Designing a minibinder for a bacterial SDR family oxidoreductase

This site on a bacterial SDR family oxidoreductase poses a mixed chemical problem. Greasy methionine, leucine and tryptophan side chains lie beside glycine-rich loops with polar backbones. A binder has to cover the grease without stranding polar groups away from water.

Target sequence: MGEKGLVVITGSNGRLGSVLAAGFLTEGYRVVGLDLPGNETKAWPLIEVDVSSAESIEAAFSEITMRFGVPNSVIHTVGMWGMSPFKETTLQAWNLMLNLNLTSSFLVFRQAILSMGEKGSLIGIVSRQGAVRGAGQQGAYSASKGGLVRLVEAIGAEYEGSDLHVHAIAPSTILFETGQKGGIQATQLLSYCLMLAGDEGRQSNGKILEAFGDG

The starting binder, 71 residues with three helices: MFSKEFLERYAKNFNIFAEILDKVLKTSKGMTKEERKEHLRKLANEKFKELGKEELLPDIEEFVEFVKQII

The two are predicted to dock like this:
């Protein structure tokens, strides 16, 4: 139990984050979730975090190191989708989107690297609109996810040749019930995260895995 | 899974939903998760009524669920 390493998952109470946390636990990893507290008891420990706060993130990683050790992988799943006509997008909506999708990723990845050094795996979640092309009426979303794509590429390039590997997955619509169509199953995203956190993920760096399923 | 009707109204009114969420995030320091959800409910109710968007009132619970990992 736990021989495969320690995985830290932000947004672990969310729909994707909980599938990933449960799946990594089943696969023999130790799992720590970073999220806001909820009413449900989970099969993995939870540490409270506000991913918009550098101080909260620093404290969360200090607590992880003290209680569980240095993470081998960090998966950042917190994000927000939204849209509005470009000329009607308020600065407030724009900033919220960038903060939740891009700045939070910067803060989490920076702190993860400070904790882990030049080894381990960082995995972010982007989107088709970030990795392939922007979508009409989704300017703020597309920009925030596109920025995250470039950030992952930049970190990967900076740490090329080290044992630190950074990737992102670009899903289509994520499906949570067996038999649903028009997207990618959350369990398939789990399979990709398991690959990227394992030895196979060490064969690339700074890359974006497009995972659209039939969506 | 979130209803198609909610997602359409959320997208059509995203600036309003974003304003509400932003205010919750800025004014919820120290609250528990359940307190943050109730805070979101109250602010959404007030804002929708203020803007004459009462058709969005039934969407509040789906909105709370939709953003629960953020608040």
């Amino acid at each position: 139990m736990g021989e495969k390493g320690l995985v830290v998952i932000t947004g672990s109470n969310g729909r994707l984050g909980s599938v990933l946390a449960a799946g990594f636990l089943t696969e023999g990893y130790r799992v720590v979730g970073l999220d806001l507290p909820g009413n449900e008891t989970k099969a993995w420990p939870l540490i409270e975090v506000d991913v918009s706060s550098a101080e909260s993130i620093e404290a969360a990683f200090s607590e992880i190191t003290m209680r569980f050790g240095v993470p081998n992988s960090v998966i950042h799943t917190v994000g927000m989708w939204g849209m509005s006509p470009f000329k009607e997008t308020t600065l407030q909506a724009w900033n919220l989107m960038l903060n939740l999708n891009l700045t939070s990723s910067f803060l989490v990845f920076r702190q993860a690297i400070l904790s882990m050094g030049e080894k381990g795996s960082l995995i972010g979640i982007v989107s088709r609109q970030g990795a392939v092309r922007g979508a009409g009426q989704q300017g703020a979303y597309s920009a925030s996810k596109g920025g995250l794509v470039r950030l992952v590429e930049a970190i990967g390039a900076e740490y090329e040749g080290s044992d630190l590997h950074v990737h992102a997955i670009a899903p289509s619509t994520i499906l949570f019930e067996t038999g649903q169509k028009g997207g990618i199953q959350a369990t398939q995203l789990l399979s990709y995260c398991l690959m990227l956190a394992g030895d196979e993920g060490r064969q690339s760096n700074g890359k974006i895995l497009e995972a659209f399923g039939d969506g | 899974m979130f209803s198609k009707e909610f997602l359409e109204r959320y997208a059509k009114n995203f600036n309003i939903f974003a304003e509400i969420l932003d205010k919750v995030l800025k004014t919820s320091k120290g609250m528990t998760k359940e307190e943050r959800k109730e805070h979101l409910r109250k602010l959404a109710n007030e804002k929708f009524k203020e803007l004459g968007k009462e058709e969005l009132l039934p969407d509040i619970e789906e909105f709370v669920e939709f953003v629960k990992q953020i608040i």

All structures here are predicted, and every binding verdict is computed from them, not measured.

Initially, binder helix 1 lies across target M80, W81, M83, A93 and L96, helix 2 meets target L36 and N39, and helix 3 reaches target G14, M80 and L100. Each mutant is made from the current lead, the best binder so far, and its mutations carry forward only if it takes over.

Mutant 1. Q: Are K33→N and Q69→E bad news for binding? A: No, the prediction is neutral, and the starting design stays. In helix 3, E69 gains a salt bridge and a backbone hydrogen bond with target R15, while N33 in helix 2 meets target G38. However, I70 loses target L100, perhaps offsetting those gains.

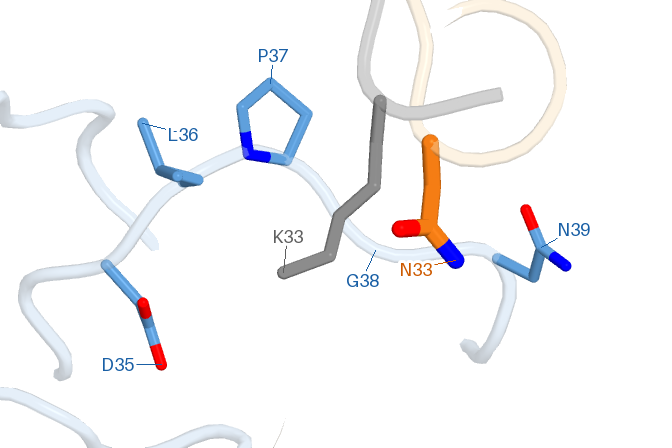
K33→N beside target D35 through N39, with the old side chain gray, the new one orange and target residues blue. Dashes in these pictures mark polar contacts in a single prediction; the description keeps to bonds found in a majority of the models.

Mutant 2. Q: Which way does affinity move with M1→Q, A11→S and K68→R? A: Upward, in the model, making this the current lead. Q1 hydrogen-bonds to target Q180, S11 keeps alanine's contact with target M83, and R68 rests against target R15 where lysine had no steady partner. Q69 also bonds to the backbone of target G79. No single mutation can claim the gain.

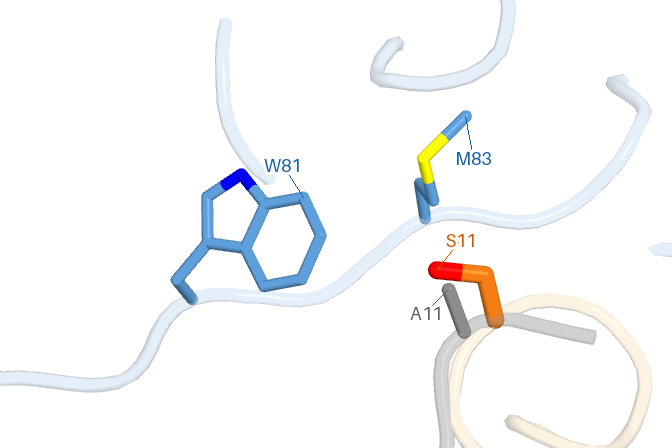
A11→S with target W81 and M83.

Mutant 3. Q: If the current lead acquired L21→Y and R36→L, where would binding go? A: Downward, the prediction says. Both positions keep their partners and Y21 adds target L100, but hydrogen bonds to target P37, G79 and T90 disappear elsewhere. The bulkier ring may nudge the binder out of alignment.

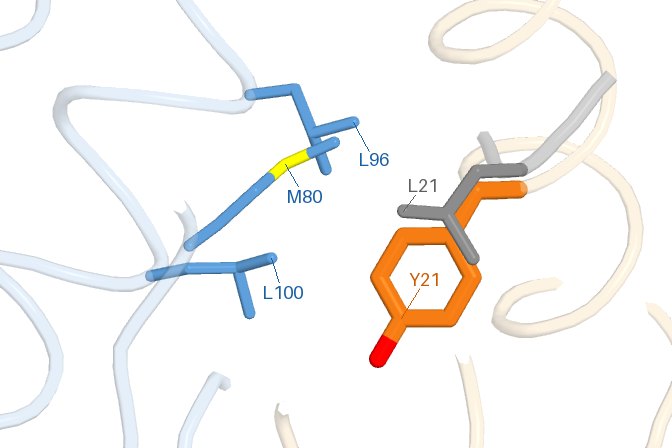
L21→Y with target M80, L96 and L100.

Mutant 4. Q: Is the mutant with L7→W, D22→I and R68→Y a worse binder than the current lead? A: Yes, it is predicted to be far worse, with no reliable placement on the target. Isoleucine cannot reproduce D22's hydrogen bond to target Q92, one possible cause alongside the two new aromatic rings.

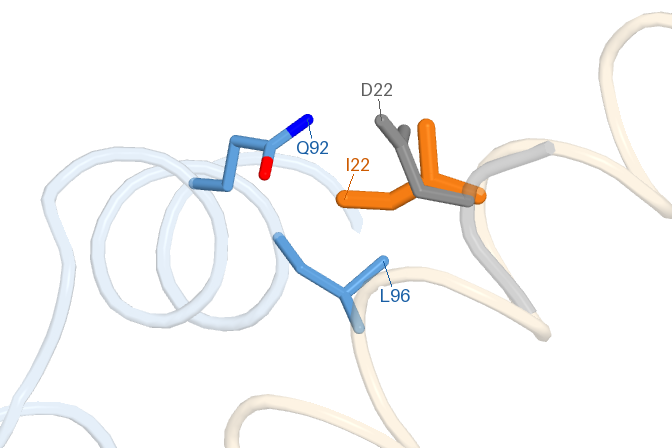
D22→I with target Q92 and L96.

Mutant 5. Q: Do S11→H, R68→A and I71→A reduce affinity? A: Yes, predicted affinity drops sharply, and no trustworthy complex emerges. Histidine might crowd target M83 where serine fits, and alanine probably cannot match R68's reach to target R15.

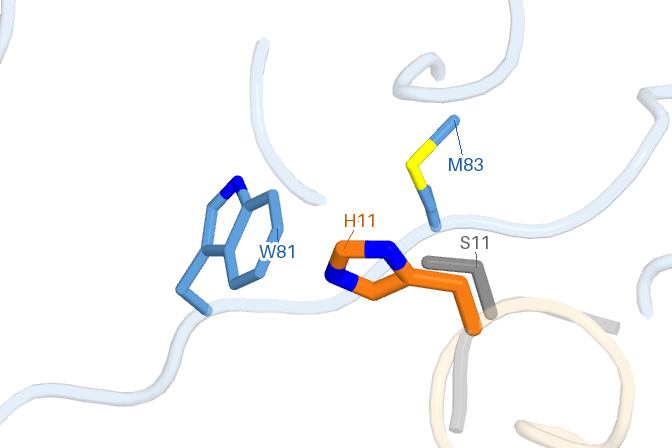
S11→H with target W81 and M83.

Mutant 6. Q: Real talk, are Q1→E, L21→F and I71→K bad news? A: Yes, modelled binding suffers. E1 trades the hydrogen bond to target Q180 for a salt bridge with target R15, F21 loses target L96, and K71 only grazes the surface. The binder shifts and gives up backbone bonds to target P37 and G79, losses that may outweigh the new charge pair.

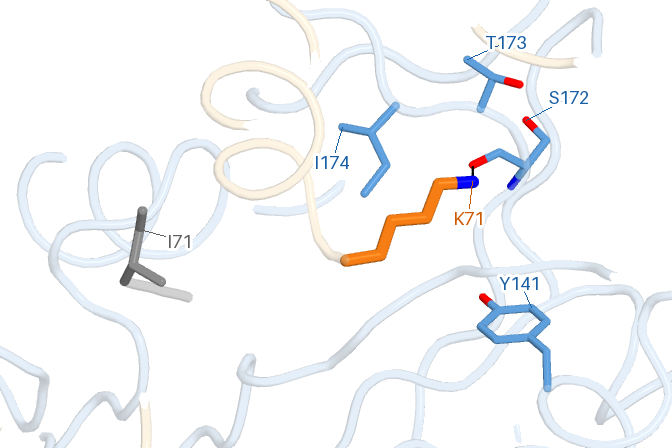
I71→K with target Y141, S172, T173 and I174, the old binder superimposed on the new pose.

Mutant 7. Q: Which direction does affinity take with Y10→R, R36→K and Q69→G? A: Steeply downward in the prediction, which finds no dependable binding arrangement. In the current lead, Y10 lies against target W81 and bonds to its backbone, while Q69 bonds to target G79. Replacing both plausibly removes anchors, and glycine may also loosen helix 3.

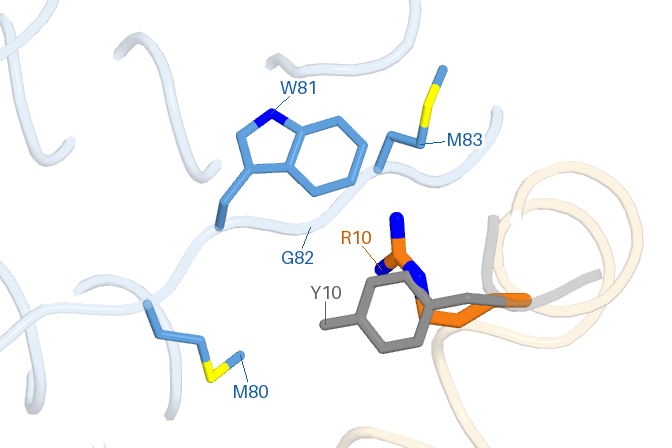
Y10→R with target M80 through M83.

Mutant 8. Q: Suppose the current lead gains K37→Q, V67→I and Q69→N: how would binding move? A: Upward, by prediction, so this becomes the current lead. The shorter N69 bonds to the backbone of target T77 as well as target G79, suggesting a closer fit to that loop. E34 gains hydrogen bonds to target N39. Positions 37 and 67 have no steady target contact before or after, but could help indirectly.

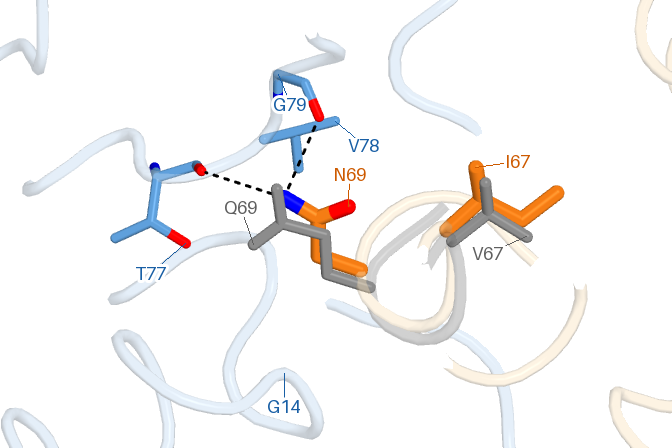
Q69→N and V67→I with target G14, T77, V78 and G79.

Mutant 9. Q: Does the mutant with F2→L, R36→H and I70→S bind worse than the current lead? A: Yes, it is computed to be worse. L2 loses phenylalanine's contact with target R15, while H36 keeps target L36. S70 gains a backbone bond to target G79 but loses target L100, so reduced hydrophobic coverage may be the cost.

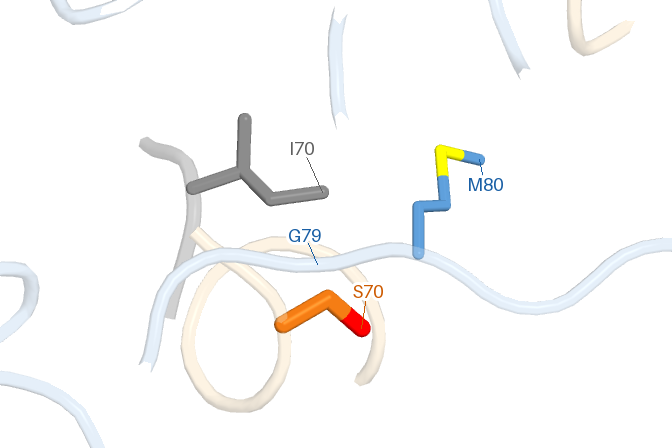
I70→S with target G79 and M80, the old binder superimposed on the new pose.

Mutant 10. Q: Do L7→M and P58→K lower affinity? A: No, they raise predicted affinity and join the current lead. Flexible M7 in helix 1 reaches the ring of target W81, where leucine had no steady contact, and R68 gains a bond to the backbone of target N13. K58, like the proline, stays off the target, though it may steady helix 3.

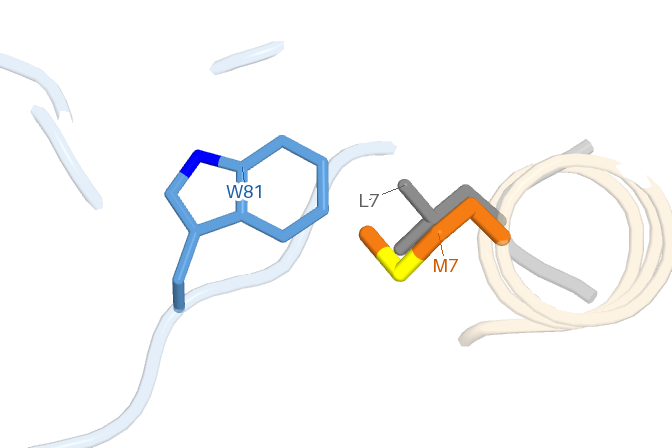
L7→M with target W81.

Mutant 11. Q: Do M7→Q and E65→M spell trouble for binding? A: Yes, predicted binding suffers badly. Q7 loses target W81, M65 gives up a faint contact with target R15, and Q1 loses its bond to target Q180. Glutamine is about as long as methionine, hinting that nonpolar character matters here.

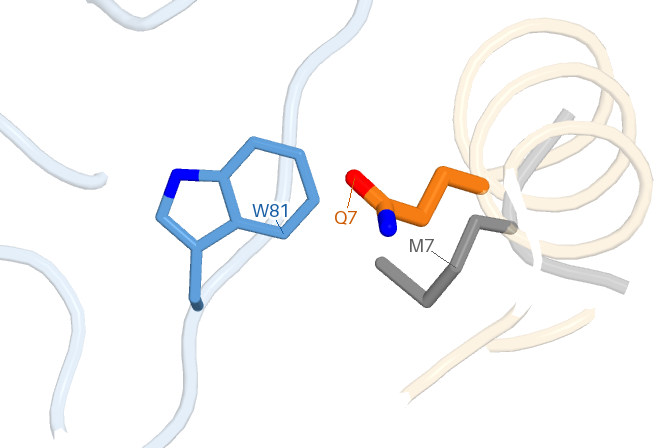
M7→Q with target W81.

Mutant 12. Q: Where does affinity head with Y10→D, K33→M and R68→L? A: Far downward, in the model. D10 loses target W81, L68 loses target N13, and M33 exchanges a backbone bond with target P37 for contact with target G38 and N39. The binder shifts, plausibly because these backbone attachments vanish together.

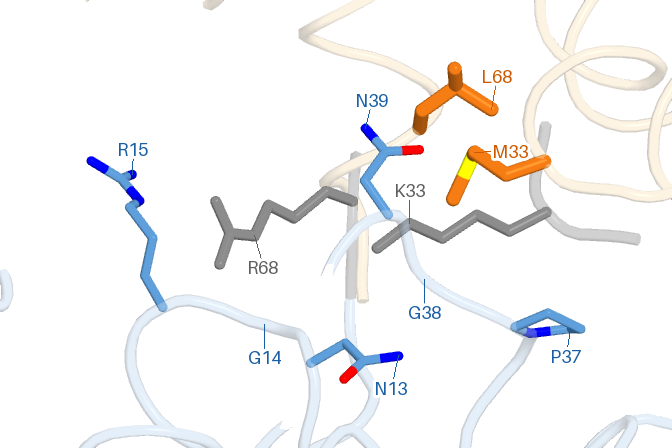
K33→M and R68→L with target N13 through R15 and P37 through N39.

Mutant 13. Q: Were the current lead to acquire S11→A, L21→M and I71→V, which way would binding go? A: Downward, as computed. A11 and M21 keep their predecessors' partners. V71 engages target V78 and bonds to the backbone of target G79, while N69 loses its own bond there. The two may compete for that loop.

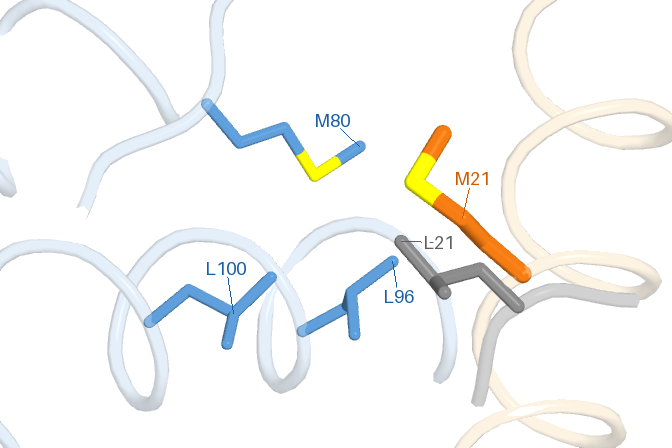
L21→M with target M80, L96 and L100.

Mutant 14. Q: Is binding worse with A18→L, E34→N and E65→R? A: Yes, much worse in the prediction. L18 reaches beyond target A93 to target M80 and L96, but F14 loses target M80, suggesting crowding. The shorter N34 forfeits the hydrogen bonds to target N39, and R65 finds no steady partner.

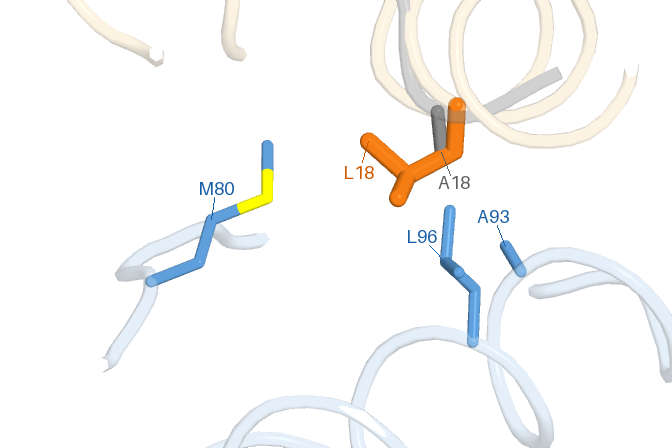
A18→L with target M80, A93 and L96.

Mutant 15. Q: Does V64→I reduce affinity? A: No, it raises computed affinity, and this becomes the current lead. Neither residue makes steady target contact from helix 3. Y10 regains target G82 while E34 loses a bond to target N39, so the contacts offer no clear explanation. Better packing within the binder is one possibility.

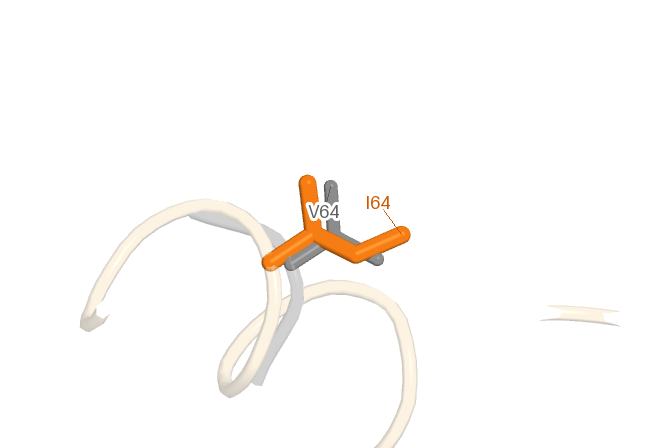
V64→I, with no target residue near enough to draw.

Mutant 16. Q: Honestly, are Q1→M, A18→V and R68→K bad news? A: No, predicted binding is about the same, and the current lead stays. Position 1 still only skims the target. V18 adds contact with target Q92 and L96, while K68 touches target N13 without arginine's hydrogen bond. Gains and losses may cancel.

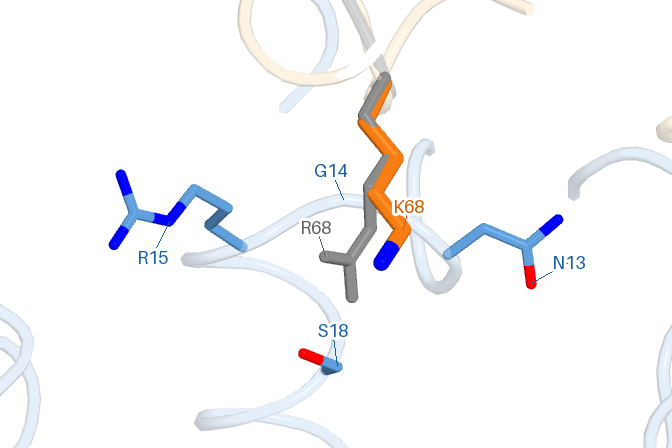
R68→K with target N13, G14, R15 and S18.

Mutant 17. Q: Which direction does affinity move with A18→P? A: Sharply downward, by prediction. P18 keeps target A93 and adds target L96, but F14 loses target M80 and K33 loses its bond to target P37. Proline lacks the backbone hydrogen a helix relies on, so it probably distorts helix 1.

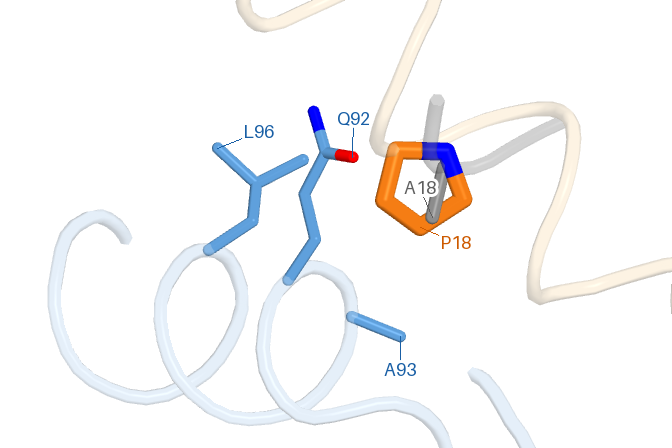
A18→P with target Q92, A93 and L96.

Mutant 18. Q: If the current lead took on K33→Y and R68→Q, how would binding move? A: Downward, the model expects. Y33 lies against target G38 and N39 but loses the backbone bond to target P37. Q68 loses the bond to target N13 and only brushes that loop. The added packing apparently fails to compensate.

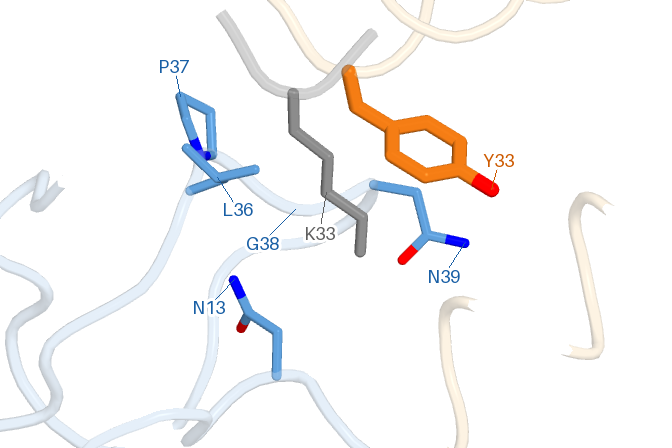
K33→Y with target N13 and L36 through N39.

The best design overall is mutant 15, predicted to bind far better than the start. It carries M1→Q, L7→M, A11→S, K37→Q, P58→K, V64→I, V67→I, K68→R and Q69→N.

Final sequence: QFSKEFMERYSKNFNIFAEILDKVLKTSKGMTKEERQEHLRKLANEKFKELGKEELLKDIEEFIEFIRNII

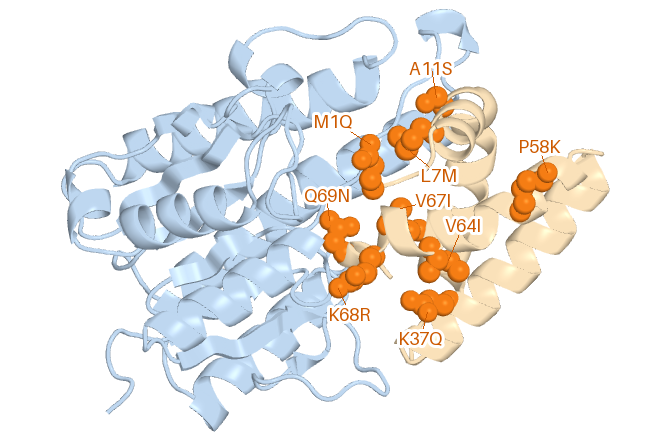
The final complex, with the target pale blue, the binder pale orange and side chains that differ from the start as orange spheres.

So what does this target want? The predictions favor an unbroken helix 1 with a largely hydrophobic face: M7 and aromatic Y10 against target W81, F14 among target M80, M83 and M97, and leucine at 21 on target M80 and L96. Small residues suit binder positions 11 and 18. Along the edge, polar N15 bonds to the backbone of target E88 and T90, and D22 to target Q92.

In helix 3, they favor a long, positively charged residue at 68 beside target N13 and G14, asparagine at 69 for the backbone of target T77 and G79, and nonpolar F66 and I70 on target W81 and M80 respectively. Isoleucine beats valine at 64 despite sitting off the interface. Helix 2 holds the target's L36 to N39 loop through K33, E34 and R36.

The predictions argue most directly against proline at 18. More tentatively, since these mutations come in groups, they disfavor bulk at 11 and 18, aromatic rings at 21, charge at 10, polar residues at 7 and 70, and extra packing bought at the price of hydrogen bonds to the target's backbone.